Biochemist: The target is the citrate lyase acyl carrier protein from Lutibacter: MEIIRKSQSGSFESSDIIILIEPVEPNSGRNIDIDSSVMLEYGTTIKELIISKLDSYNISDIHLIAKDKGALELTINARLETAIKRACNIQKATMA

The starting nanobody, numbered sequentially along its chain, is: QVQLVESGGGLVQAGASLRLSCAASGSIDTVRIYILGWYRQAPGKQRELVAAITVVGDTTNYADSVKGRFTISRDRAKNMVYLQMNSLKPEDTAVYYCNFFYRRGGRLEDSWGQGTQVTVSS

Computed backbone of the complex, before any changes:
Amino acid sequence: MEIIRKSQSGSFESSDIIILIEPVEPNSGRNIDIDSSVMLEYGTTIKELIISKLDSYNISDIHLIAKDKGALELTINARLETAIKRACNIQKATMA
Amino acid sequence: QVQLVESGGGLVQAGASLRLSCAASGSIDTVRIYILGWYRQAPGKQRELVAAITVVGDTTNYADSVKGRFTISRDRAKNMVYLQMNSLKPEDTAVYYCNFFYRRGGRLEDSWGQGTQVTVSS
């Protein structure tokens, strides 16, 4: 999948995360910016979830900003999924 | 490095209006802004979102308690952010803070103003 438009998901509420996505020039790589209210303990976990999701969609070029206010892993994954799909061309499973 | 100064607070009666202003200066022209908005903190309570603009998605967000009464706006040319507060209630009494969330160099930063007091008497 390729990032072709700006997108966002999530909210400013406690136990939520805001995900912002921007396209970048091809072959620019991944630029991942994370801010979390629990950064010392949770920042690594958030980054691992982001990388895992990007790997699963084979996304090589993206600018992603995450602003977390204590979201659970399930919430983080859901917000990532939504923002990524809104930023990409929706590709049906063409490689079944 | 981005400095923020709020103004426009004061003491008003319930039902009145106020307009808060936030002036941004310093390195504001060299940073990449992602989110900007207004938060408030009443005595003994945690700081809470009032209204925000997400610059990337170009959307506005409001706390449920202020929807329909408050409006956030931005003047990019003047580096100003405004909060129009209508139909003020005693529960709106708080210190109001302007916040910019941005990237400076390789790091994400939040800048906060010193706050402006809004007091709504019944």

Structural biologist: Every structure and effect here is computed, not measured, and comes from comparing predicted interfaces.

Biochemist: What does F101->Y + D110->E do in the binder's CDR3?

Structural biologist: It brings a large predicted loss. Y101 hydrogen-bonds to target D35 but gives up phenylalanine's contact with target I65, while E110 keeps the salt bridge to target K67. Binder Y34 also loses its hydrogen bond to target H63. Either change could be responsible, and the starting design remains the incumbent.

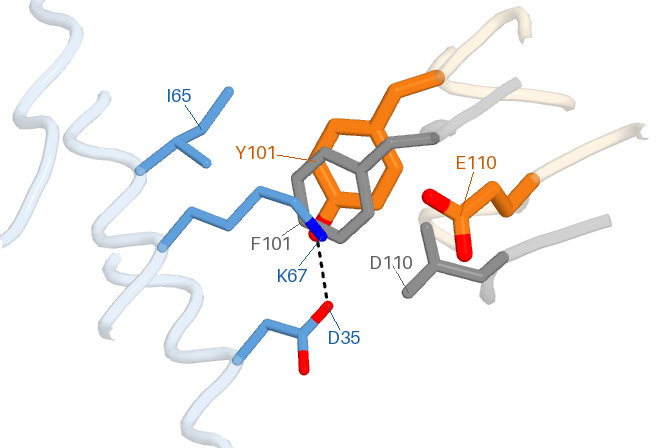
F101->Y + D110->E near target D35, I65 and K67, with old side chains gray, new ones orange and target residues blue. Throughout, dashed lines are the polar contacts of just the one model drawn; some don't hold up in repeat predictions, and the text doesn't count them.

Biochemist: And V56->L, in CDR2?

Structural biologist: Predicted affinity is essentially unchanged. Leucine rests against target L20 and E22 as valine does, though it loses target K6. A slightly larger aliphatic group seems tolerated without adding anything, so valine stays.

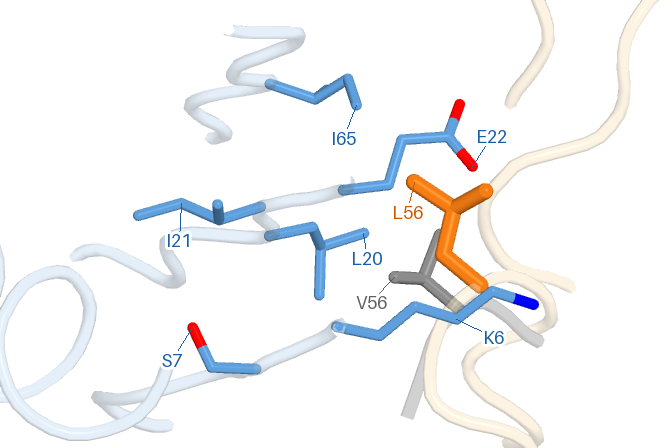
V56->L near target K6, L20, E22 and I65.

Biochemist: What about R32->N, in CDR1?

Structural biologist: The prediction hardly moves. Arginine forms a salt bridge with target E22, whereas asparagine finds no lasting partner. The bridge apparently contributes little, as is common when water competes for the charges. The incumbent stands.

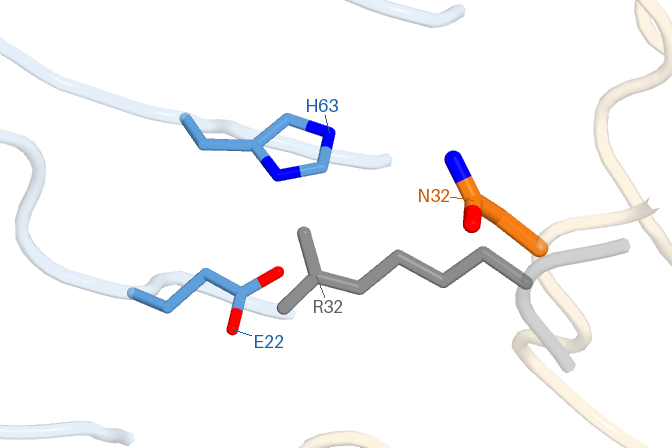
R32->N near target E22 and H63.

Biochemist: How does F101->L + L108->Y fare in CDR3?

Structural biologist: Predicted affinity decreases sharply, and the binder cannot be placed reliably. In the incumbent, F101 lies against target D35, I65 and K67, and L108 against the target strand from D33 to D35. Shrinking one and enlarging the other may spoil that fit. Both changes are dropped.

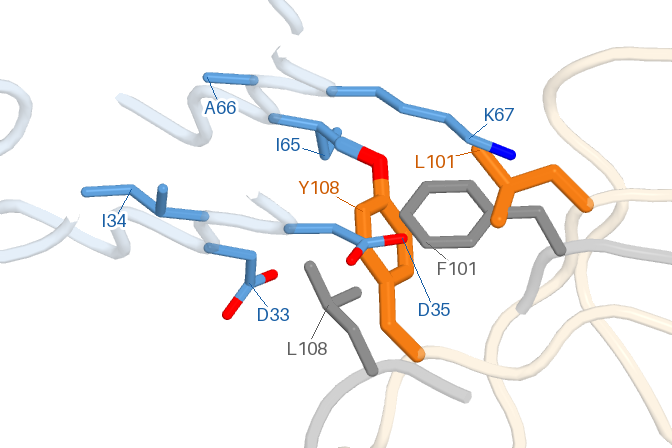
F101->L + L108->Y near target D33, I34, D35, I65 and K67.

Biochemist: What happens with R103->K, in the same loop?

Structural biologist: That gives a predicted gain and becomes the incumbent. Lysine loses arginine's hydrogen bond to target N31 but keeps the salt bridge to target D33 and also lies against that residue. Binder Y34 gains a hydrogen bond to the same aspartate, and binder T54 reaches target L20. The slimmer cation may let the loops settle more closely.

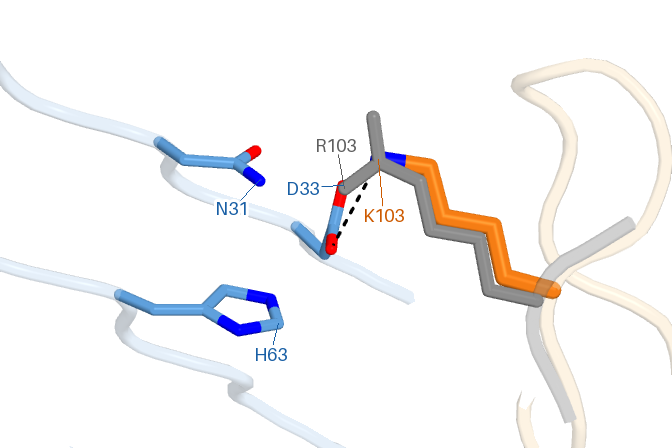
R103->K near target N31, D33 and H63.

Biochemist: And F101->R?

Structural biologist: The predicted loss is large, with no trustworthy binding geometry, so F101 stays. Its ring sits against target D35 and K67. Arginine could in principle pair with the aspartate, but it replaces a rigid nonpolar surface and brings positive charge near the lysine, which plausibly costs more.

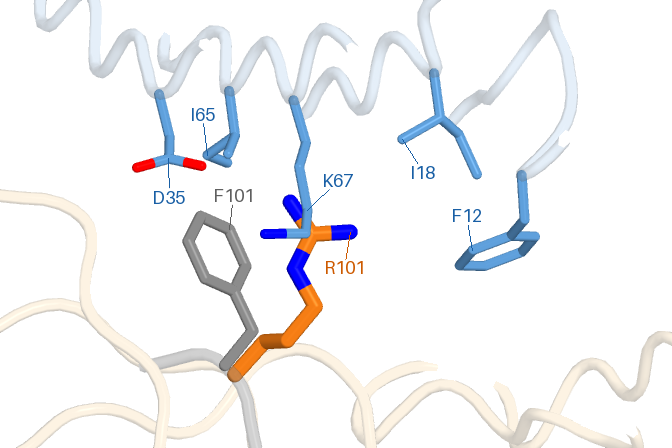
F101->R, laid onto the incumbent's pose, near target D35, I65 and K67.

Biochemist: What comes of A52->M + V56->K in CDR2?

Structural biologist: Predicted affinity falls steeply, and the binder's placement becomes uncertain. The incumbent's A52 touches target F12, and its V56 touches target L20 and E22. Methionine might crowd the ring, or lysine might suit the leucine poorly. Neither is kept.

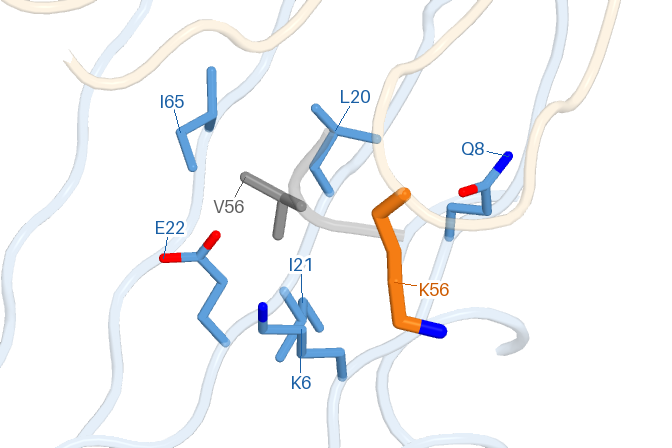
V56->K near target K6, L20, E22 and I65.

Biochemist: What about A52->H alone?

Structural biologist: This is also a large predicted loss. Histidine loses alanine's contact with target F12 and only grazes target Q8 and I18. Binder L49 and N61 lose that phenylalanine too, although binder Y39 picks it up. I infer that a small residue at 52 leaves room for the ring, so alanine stays.

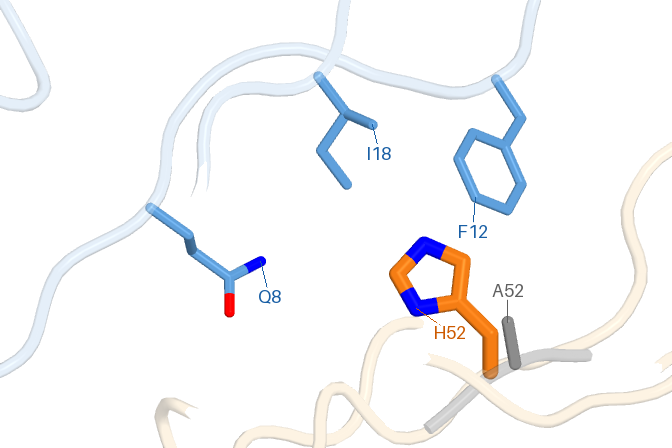
A52->H near target Q8, F12 and I18.

Biochemist: How about V56->M + L108->F, across CDR2 and CDR3?

Structural biologist: Predicted affinity decreases greatly, and no dependable pose emerges. Larger side chains replace the valine against target L20 and E22 and the leucine along target D33 to D35. Both designs with a ring at 108 fare badly, but each carries another change, so crowding there is only a suspicion. The incumbent holds.

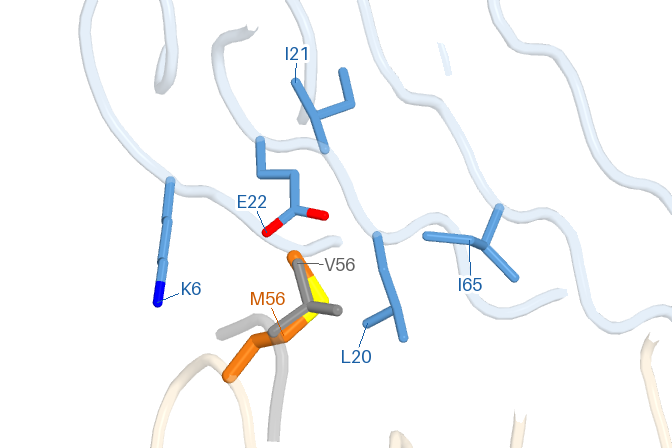
V56->M near target K6, L20, E22 and I65.

Biochemist: What does R32->H + G57->I give, in CDR1 and CDR2?

Structural biologist: Predicted affinity increases, and both changes enter the incumbent. Glycine scarcely reaches target Q8, whereas isoleucine lies against target K6, Q8 and L20. Binder V56 gains a backbone hydrogen bond to target K6 and a contact with target I65, and binder N61 hydrogen-bonds to target Q8. H32 loses the bridge to target E22 and has no stable partner. Filling space at 57 is a plausible explanation, though neither change is isolated.

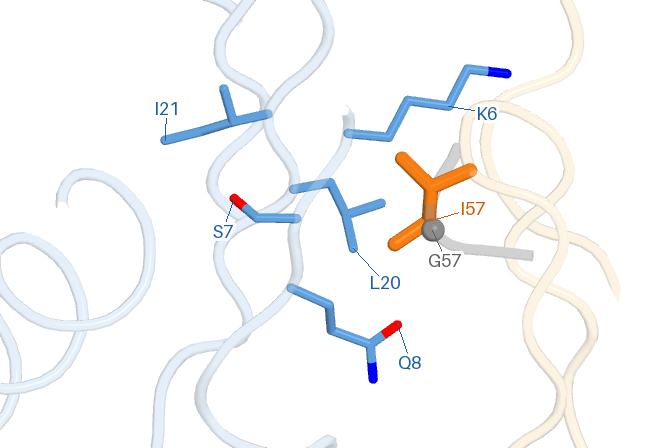
G57->I near target K6, S7, Q8 and L20.

Biochemist: And then I57->S?

Structural biologist: A large predicted loss follows. Serine hydrogen-bonds to target Q8 but no longer covers target K6 or L20, and binder V56 loses target I65. Nonpolar bulk appears to be worth more here than the hydrogen bond, so I57 remains.

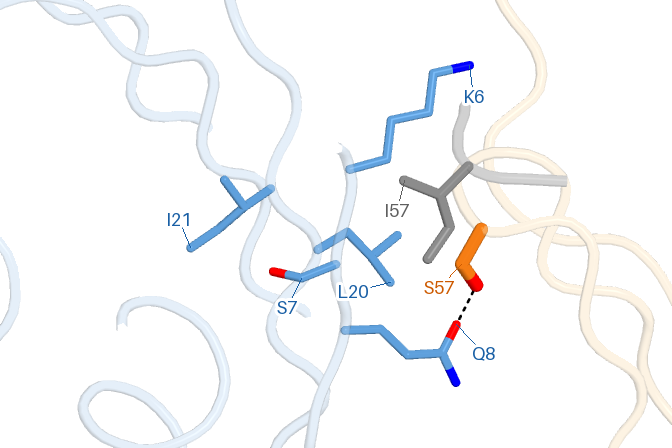
I57->S near target K6, Q8 and L20.

Biochemist: What about I35->F + T54->A, in CDR1 and CDR2?

Structural biologist: Predicted affinity decreases, and the incumbent is retained. F35 keeps isoleucine's contacts with target F12 and L20 and adds target I18 and K67, while A54 touches target L20 as threonine does. The contacts don't explain the loss; touching more residues need not mean fitting better.

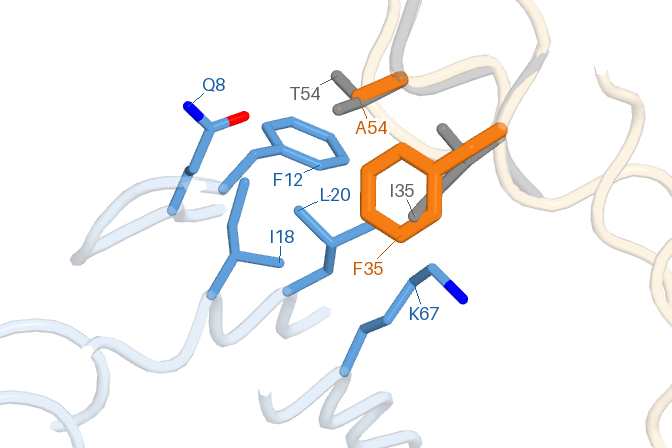
I35->F + T54->A near target Q8, F12, I18, L20 and K67.

Biochemist: And Y34->H + I57->T, in those same loops?

Structural biologist: The pair yields a predicted loss and is set aside. H34 keeps the hydrogen bond to target D33 and the contact with target I65, but loses target H63. T57 hydrogen-bonds to target Q8 and touches target S7 while letting go of target K6 and L20. Either smaller side chain could account for the decline.

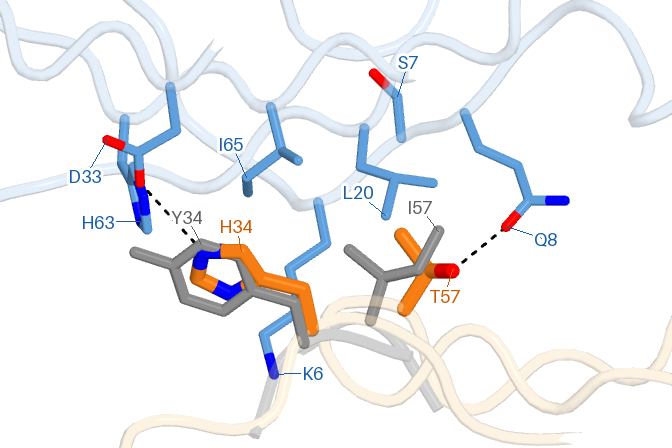
Y34->H + I57->T near target K6, Q8, L20, D33, H63 and I65.

Biochemist: What does T59->R do in CDR2?

Structural biologist: It earns a predicted gain and is the new incumbent. Threonine's hydrogen bond to target Q8 gives way to arginine lying against that residue. Binder T54 now touches target Q8 too, and binder I57 reaches target S7. R59 comes near target R86, a like charge, so closer packing is a likelier reason than electrostatics.

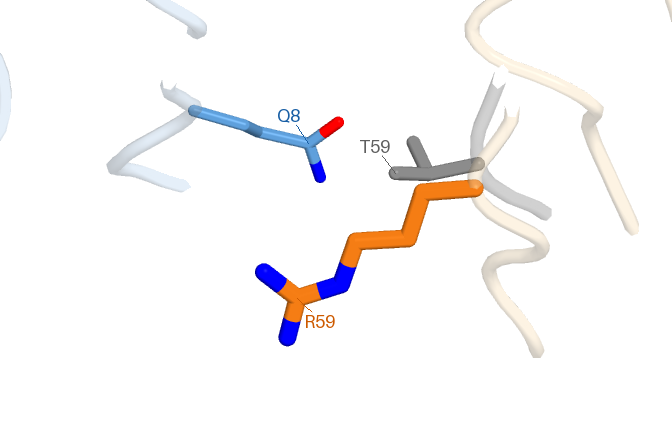
T59->R near target Q8.

Biochemist: How does V56->A fare?

Structural biologist: Predicted affinity drops heavily, so valine stays. Alanine touches target K6 but loses the backbone hydrogen bond to it, along with the contacts to target E22 and I65. Binder Y34 also loses its hydrogen bonds to target D33 and H63. Since leucine is tolerated earlier, this position probably needs enough bulk to keep the neighboring contacts aligned.

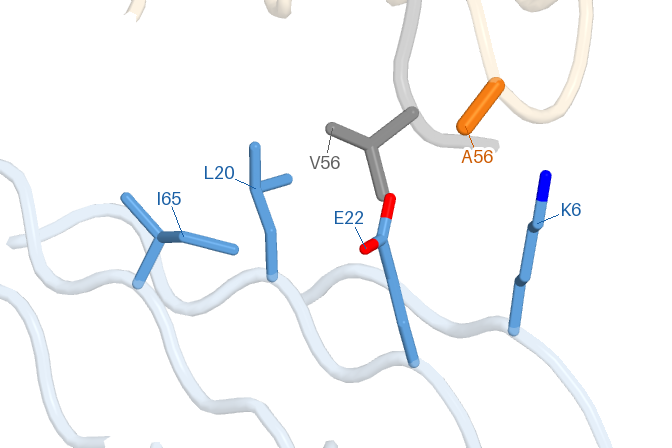
V56->A near target K6, L20, E22 and I65.

Biochemist: What about I35->R + N61->E, in CDR1 and CDR2?

Structural biologist: The result is a large predicted loss, without a credible pose. In the incumbent, I35 meets target F12 and L20, while N61 touches target F12 and hydrogen-bonds to target Q8. Charges beside this largely nonpolar patch may be costly to shield from water. Both changes are discarded.

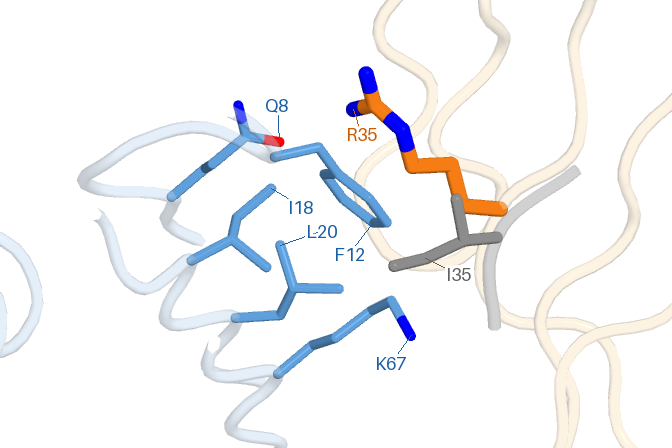
I35->R near target F12, I18, L20 and K67.

Biochemist: And Y34->S + L108->Q, in CDR1 and CDR3?

Structural biologist: Predicted affinity decreases by a wide margin. Serine loses tyrosine's hydrogen bonds to target D33 and H63 and merely brushes target L20 and I65. Q108 keeps target D33 but loses target I34 and D35. Both loops give up coverage, so the blame can't be divided, and the incumbent survives.

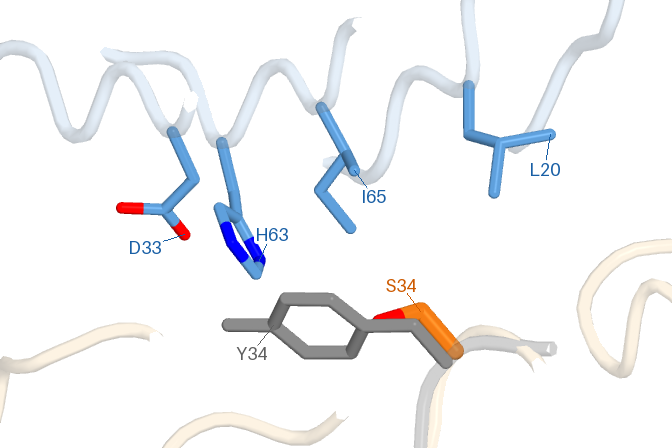
Y34->S near target L20, D33, H63 and I65.

Biochemist: Which design is best overall?

Structural biologist: The one carrying R32->H + G57->I + T59->R + R103->K. It shows a large predicted gain over the start, and its interface is modelled with confidence. Its sequence is: QVQLVESGGGLVQAGASLRLSCAASGSIDTVHIYILGWYRQAPGKQRELVAAITVVIDRTNYADSVKGRFTISRDRAKNMVYLQMNSLKPEDTAVYYCNFFYKRGGRLEDSWGQGTQVTVSS

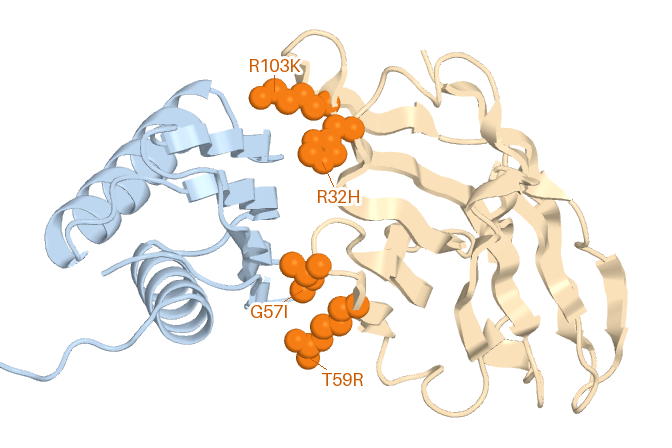
The final complex, with the target pale blue, the binder pale orange and side chains that differ from the start as orange spheres.

Biochemist: So what does this target want from a binder?

Structural biologist: The predictions favor close packing over its strands and the F12 loop. Around target F12, that means a small A52 flanked by binder I35, L49, T54 and N61. Along target K6 to Q8 and nearby E22 and I65, they favor medium aliphatic side chains, valine or probably leucine at binder 56 and isoleucine at 57, with arginine at 59 against target Q8.

Target D33 takes a salt bridge from binder K103 and a hydrogen bond from binder Y34, which also engages target H63 and I65. Binder F101 and L108 cover the area around target D35, and binder D110 pairs with target K67. The salt bridge from binder 32 looks dispensable.

The predictions argue against a bulky residue at binder 52, alanine at 56, serine at 57 and arginine at 101. More tentatively, since the evidence comes from paired changes, they disfavor shrinking 34, putting a ring at 108 and adding charge beside target F12.